# Mutating a minibinder against a Phenylobacterium globin

Our target was a globin domain-containing protein from Phenylobacterium.

Target sequence: MADRGLVVWSLERVGELHGDPTPQVYARLFAASPELEGMFLLDRQGAARGAMLGHVIDTLIDLAGPKAYGANMIYAEMTNHQGLGVPPAQFVTFFDVVRSVFRELLGAEWTAEVDEAWDDTLRDVKSIVAKVEAAQAAA

Starting binder sequence: MEKIDFSKFKGLSKKAKKLVKKAEEILNDDDSDEDESVEKYAEVMSLAFELVKLEPSFANNRYPEIKKAAYEKLILRPLQ

Computed backbone of the complex, before any changes:
């Protein structure tokens, strides 16, 4: 059984070692999906990018712990992304990018136990996304 | 431009009412340039996120309504 507290630990540890990882996350996102860069052209100060990452991090902390609001937040964000024409797979990609950046930033501190904790938590994200997709298609 | 009014949101705790009112104030401030509009959009979305944390049922209707109003007023309108 995975120790999801290691997701929270890894998020805090990246902050301790590297500060705000927002630039690294968005650089990797845009390298993987260049078509998204245009969506952020107006965000010259980075406020929207920083806020979006913060919300993703808070969602991950919730899903790794009490599960009080994380599924509701994913539902709300998917509803809004579909209204903007953004596919659900793009939403999941952001979580995978965050994991990839944190794995790189932590290096040797990204142990097998950390890796398993992120796998387990992101499986929940993907399961929630799939349920929301199914519910929206039935509507 | 008509004022954004979320008074139809019923049953709010005192803390939730404060967050909703702050979002209304931001959305009803018409003195934004392009950069300020994106920053205000981010601020309104953070307030809406806090509402979902406080009362997760906000995710169903109220959060999408706040986000739609913010997007239309602060993102779409300035692009026109």

Every structure here was computed, and every verdict on binding came from a prediction of the interface, never from a measurement.

## Round 1: E50K/K67R/Y71R/P78L

We began with E50K/K67R/Y71R/P78L in the binder, a set predicted to be beneficial. On helix 3, R67 kept the lysine's salt bridge to target E77 and its packing against N80. R71 lay against target L84, as the tyrosine had, and added a hydrogen bond to N80. L78 reached target L42, which the proline had not, while position 50 stayed out of steady contact.

Arginine offers both a greasy stem and a polar tip, which may have suited this mixed surface, but no single mutation could take the credit. This design became the template, the running best on which later mutations were made.

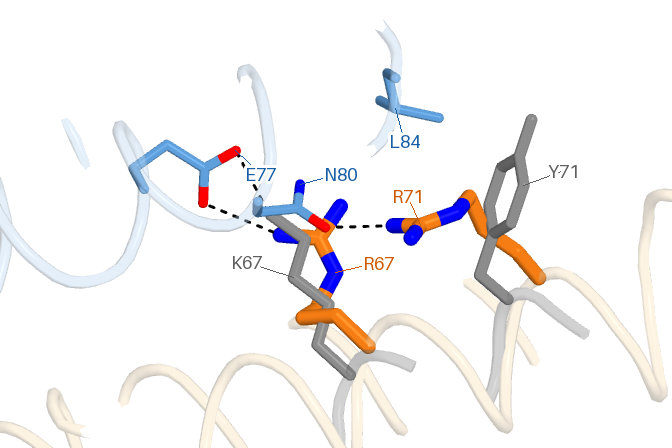
K67R and Y71R beside target E77, N80 and L84, with old side chains in gray, new ones in orange and target residues in blue. In every panel, a dashed line is a polar contact in that particular model; only those that persist from model to model count as bonds in the text.

## Round 2: K53R/P56K

Next came K53R/P56K, predicted to be strongly deleterious. In the template, K53 on helix 2 formed a salt bridge with target D58 and leaned on Y69 and M73, while P56 on helix 3 touched target N72 and hydrogen-bonded to it through the backbone. The variant could not be placed reliably on the target. Since arginine preserved the charge, its shape or the loss of the rigid proline may have been responsible.

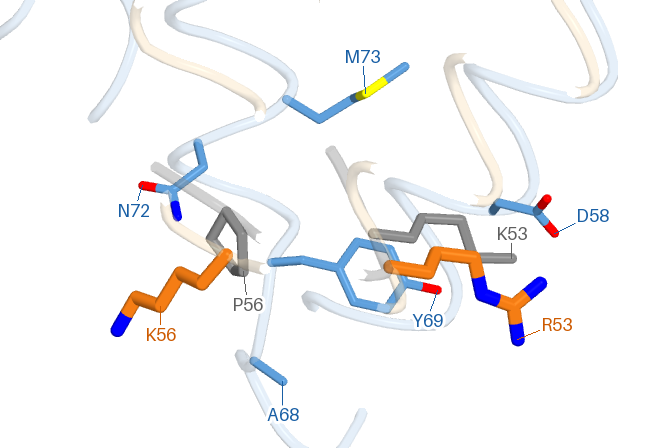
K53R and P56K near target D58, Y69, N72 and M73.

## Round 3: F49V/K53R/Y63F/L79T

The prediction for F49V/K53R/Y63F/L79T was strongly deleterious too, with no dependable binding mode. Valine shortened a side chain that had rested on target A51 and H55. Y63F removed the hydroxyl suited to bonding with target E77, and L79T put a small polar residue where leucine had met target L42. With K53 altered as well, the blame could not be divided.

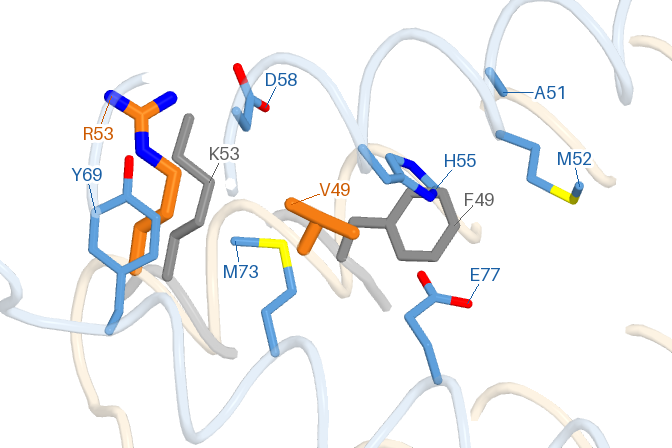
F49V and K53R near target A51, H55, D58, Y69 and M73.

## Round 4: E39L

On its own, E39L was predicted to be highly deleterious. That helix 2 glutamate had only grazed target Q45 and A47, yet with leucine the model found no convincing complex. Such faint contacts did not explain so large an effect.

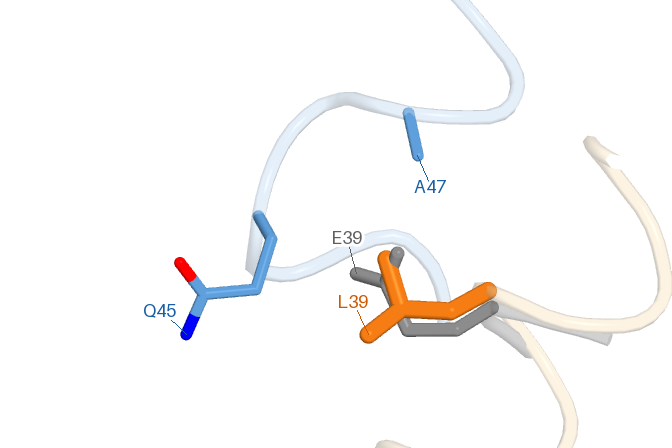
E39L beside target Q45 and A47.

## Round 5: S46N

S46N, also on helix 2, was predicted to be strongly beneficial. The serine had merely brushed target A51, whereas asparagine made a hydrogen bond to target H55. Its longer reach and amide group probably supplied a partner for the histidine ring.

The binder's neighboring residues adjusted as well. M45 gained target A48, F49 traded A51 for D58 and M73, and K53 let go of M73. We carried N46 forward in the new template.

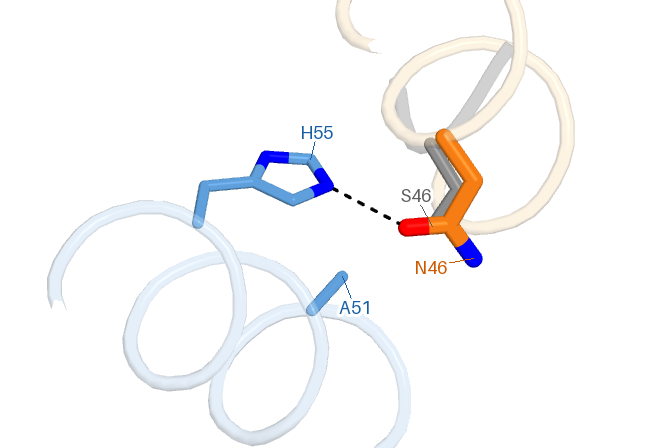
S46N beside target A51 and H55.

## Round 6: L27I/K73Y

The pair L27I/K73Y came out as beneficial in the prediction. Neither position 27 on helix 1 nor position 73 on helix 3 touched the target steadily, before or after. An effect on the binder's own fold was possible, but the contacts offered no explanation. Both mutations joined the template.

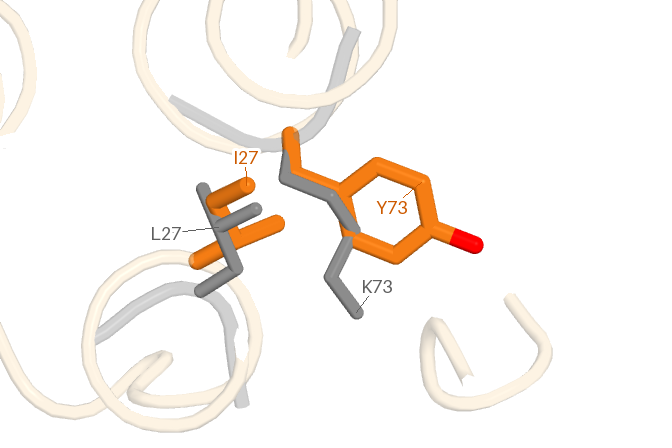
L27I and K73Y, with no target residue close enough to be drawn.

## Round 7: V52L/Y63M

For V52L/Y63M, the predicted effect was severely deleterious. V52 on helix 2 had nestled against target N72 and M73. Y63 on helix 3 had covered target M73, A76 and E77, hydrogen-bonding to the last. The variant had no trustworthy pose. Leucine may have crowded the valine's site, and methionine lacked both the ring and the hydroxyl of tyrosine.

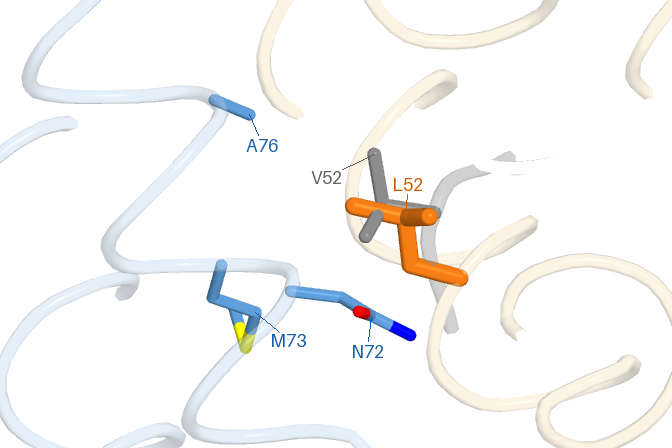
V52L beside target N72, M73 and A76.

## Round 8: V52I/P56Y

V52I/P56Y was likewise predicted to be strongly deleterious, and its placement was uncertain. Both original residues had touched target N72, with V52 also reaching M73. Both replacements were larger, so crowding against this target helix was a plausible cause, although either mutation might have been enough.

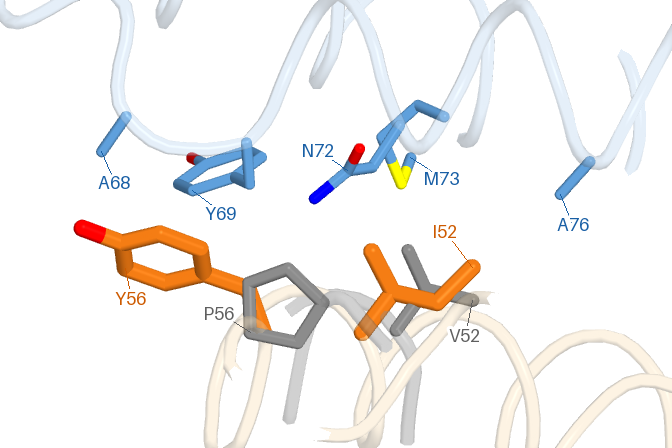
V52I and P56Y near target Y69, N72 and M73.

## Round 9: A59G/N60Q

On helix 3, A59G/N60Q was predicted to be neutral. Glycine gave up the alanine's contact with target N72. Where N60 had only skimmed target Y75, the longer Q60 lay against both Y75 and N72 and hydrogen-bonded to N72. Binder P56 also picked up target Y69. Gains and losses may have cancelled, and we kept the existing template.

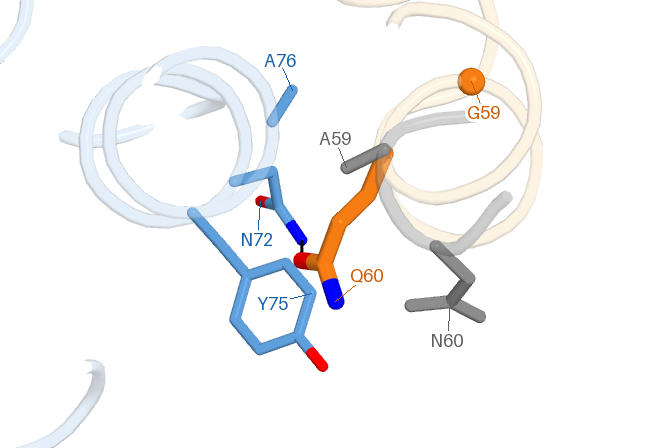
A59G and N60Q beside target N72, Y75 and A76.

## Round 10: Y63A

The single mutation Y63A was predicted to be strongly deleterious. Alanine kept none of the tyrosine's packing on target M73, A76 and E77, nor its hydrogen bond to E77. Over on helix 2, binder M45 also lost target A48, A51 and M52.

A salt bridge from binder K53 to target D58 and a backbone hydrogen bond from binder P56 to target N72 reappeared, but did not compensate. We could infer that Y63 helped seat the whole binder, though not how much came from its ring and how much from its hydroxyl.

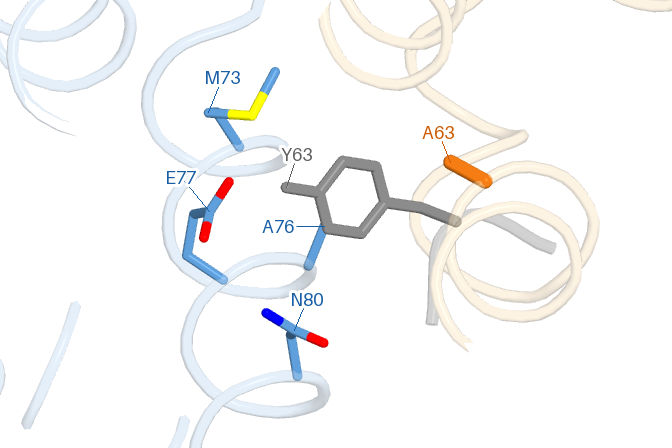
Y63A beside target M73, A76, E77 and N80.

## Round 11: N46L/F49M/A59Q/L79K

With N46L/F49M/A59Q/L79K, the prediction was heavily deleterious. Leucine could not reproduce the hydrogen bond from N46 to target H55, and methionine replaced a ring that had spanned target H55, D58, Y69 and M73. A59Q added bulk beside target N72, while L79K brought a charge to hydrophobic target L42. No reliable complex emerged to show which mattered most.

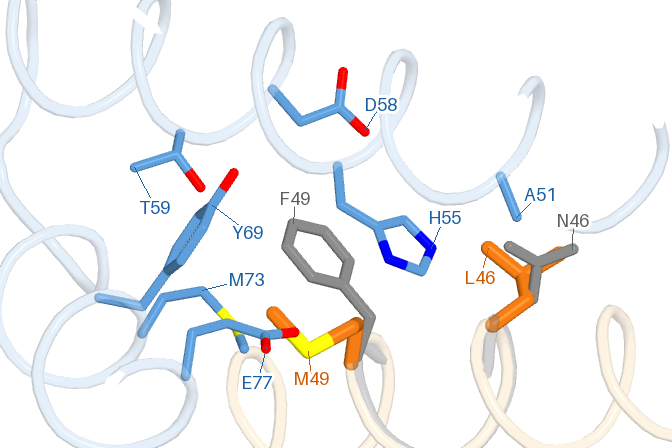
N46L and F49M near target H55, D58, Y69 and M73, with the variant laid onto the template's pose.

## Round 12: E34L/Y41F/A42I/I75Q

E34L/Y41F/A42I/I75Q was predicted to be deleterious. On helix 2, L34 lost the glutamate's salt bridge to target R44 and its contact with L42, and F41 no longer reached target A48. The larger I42 touched A48 as well as A47 on the target, while Q75 on helix 3 lost a marginal contact with target L42.

Binder V38 also left target L42 and D43, and M45 left A48. This end of the interface seemed to have loosened, perhaps through the missing charge or the added bulk.

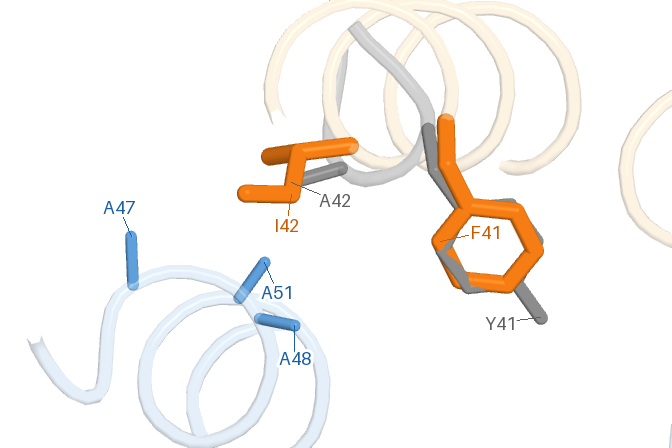
Y41F and A42I beside target A47, A48 and A51.

## Round 13: K53W/P64Q

A strongly deleterious prediction followed for K53W/P64Q. In the template, K53 rested on target Y69, and P64 on helix 3 met target T79. The variant gave no credible pose. A bulky tryptophan may have fitted poorly, or losing the proline may have altered the helix, and the pair could not tell us which.

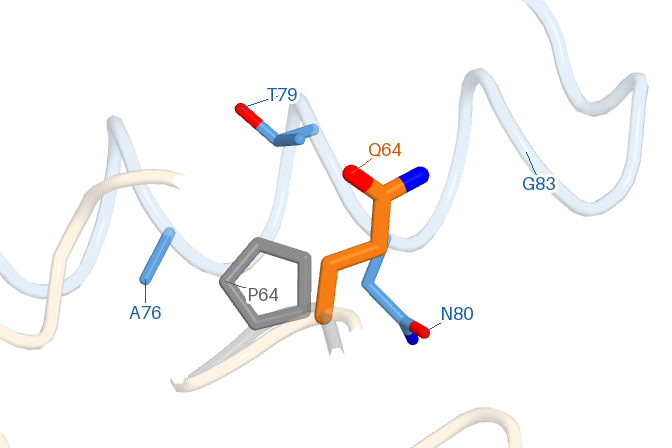
P64Q near target A76, T79 and N80.

## Round 14: N46M/Y63N

N46M/Y63N was predicted to be highly deleterious, again without a dependable pose. Methionine lacked the amide that had bonded to target H55. Asparagine at 63 was polar, but probably too short to cover target M73, A76 and E77 as tyrosine had. Each change disturbed a position that had mattered when mutated alone.

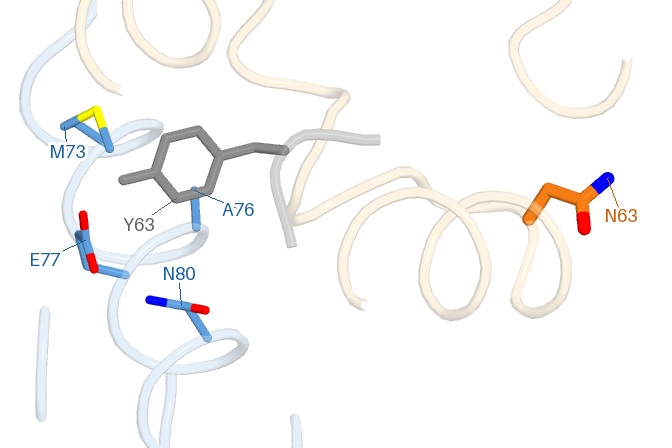
Y63N near target M73, A76 and E77, with the variant laid onto the template's pose.

## Round 15: A59L/L78A

The two helix 3 mutations A59L/L78A were together predicted to be strongly deleterious, and the binder could not be positioned with confidence. A59 had sat against target N72, and L78 against target L42. Leucine may have overfilled the first site, while alanine may have fallen short of the second.

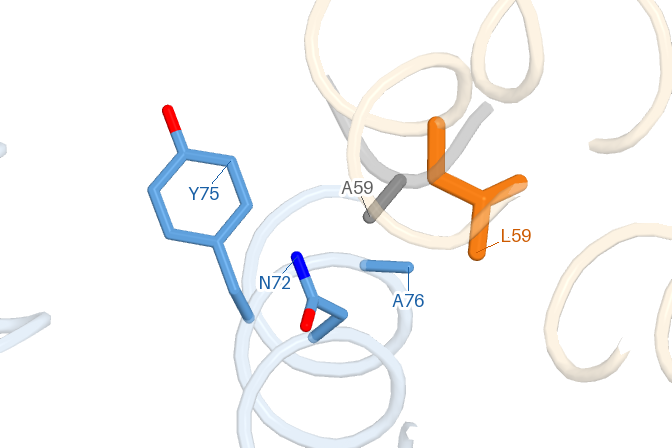
A59L near target N72, Y75 and A76, with the variant laid onto the template's pose.

## Round 16: N60G/R67M/R71Y/R77P

For N60G/R67M/R71Y/R77P, all on helix 3, the predicted outcome was deleterious. M67 still touched target N80 but could not form the salt bridge to E77. Y71 kept neither the arginine's hydrogen bond to target N80 nor its packing on L84, and binder Y41 lost target A48.

Position 60 still only grazed target Y75, and binder position 77 stayed out of contact. The lost polar interactions were a plausible cause, though glycine and proline can also destabilize a helix.

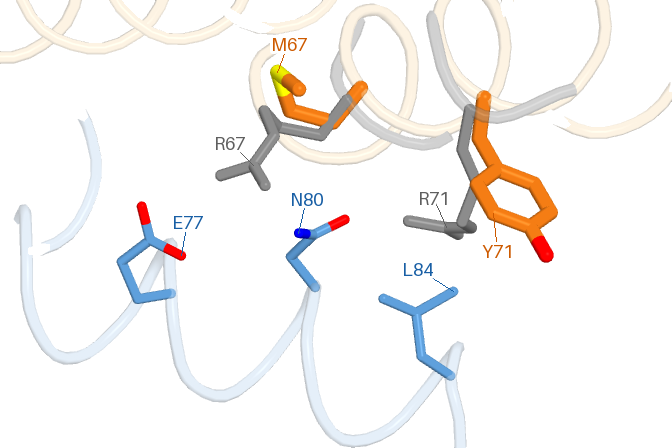
R67M and R71Y near target E77, N80 and L84.

## Round 17: F49L/R67I/L78P/L79N

F49L/R67I/L78P/L79N was predicted to be severely deleterious. L49 held on to target H55 and M73 but lost D58 and Y69. I67 kept target N80 without the salt bridge to E77, and neither P78 nor N79 reached target L42.

The binder's K53 regained its salt bridge to target D58, as it had in rounds 10, 12 and 16, again without rescuing the design. The loss probably reflected weakening at several sites.

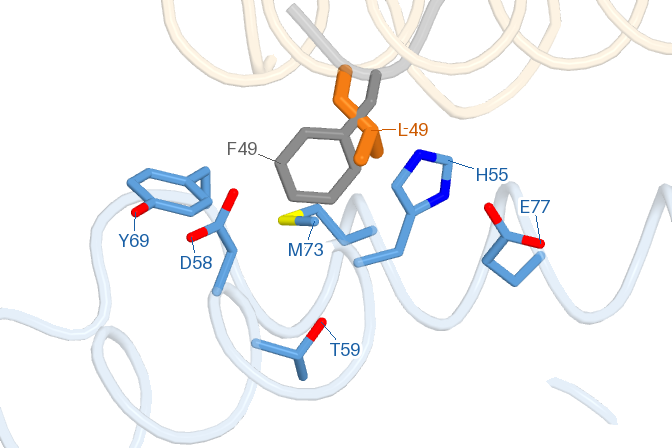
F49L near target H55, D58, Y69 and M73.

## The final design

The best design was the template from round 6, carrying L27I/S46N/E50K/K67R/Y71R/K73Y/P78L. Its interface was modelled with confidence, and its predicted binding was far better than that of the starting binder.

Final binder sequence: MEKIDFSKFKGLSKKAKKLVKKAEEIINDDDSDEDESVEKYAEVMNLAFKLVKLEPSFANNRYPEIRKAAREYLILRLLQ

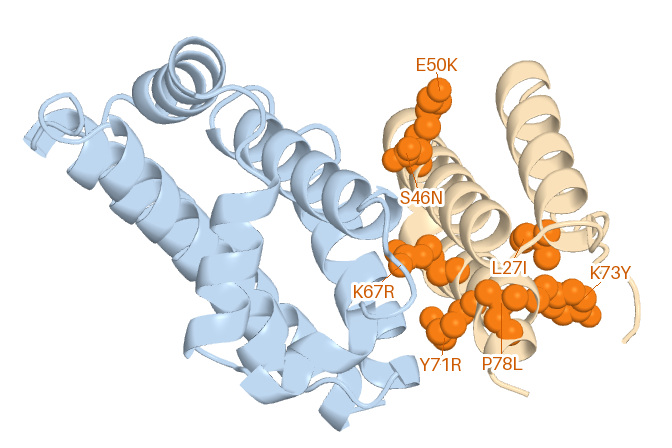
The whole final complex, with the target in pale blue, the binder in pale orange and side chains that differ from the start as orange spheres.

## What this target wants from a binder

The predictions favored an interface carried by binder helices 2 and 3. The clearest evidence was for asparagine at 46, hydrogen-bonding to target H55, and tyrosine at 63, covering target M73 and A76 while bonding to E77. Between them, the preferred design placed the ring of F49 across target H55, D58, Y69 and M73, with M45 against target A48, A51 and M52.

Toward one end, the models favored acidic E34 and D35 facing target R44, and hydrophobic V38, L78 and L79 around target L42. On helix 3, they favored a positive charge at 67 for target E77 and arginine at 71 for target N80 and L84. These preferences came from grouped mutations or unchanged contacts, so they were less certain.

The predictions argued against enlarging V52, P56 or A59 beside target N72, or replacing K53, although those changes were never tested alone. They also disfavored stripping Y63 of its side chain, putting hydrophobic residues at 46, and swapping E39 for leucine despite its slight contact with the target.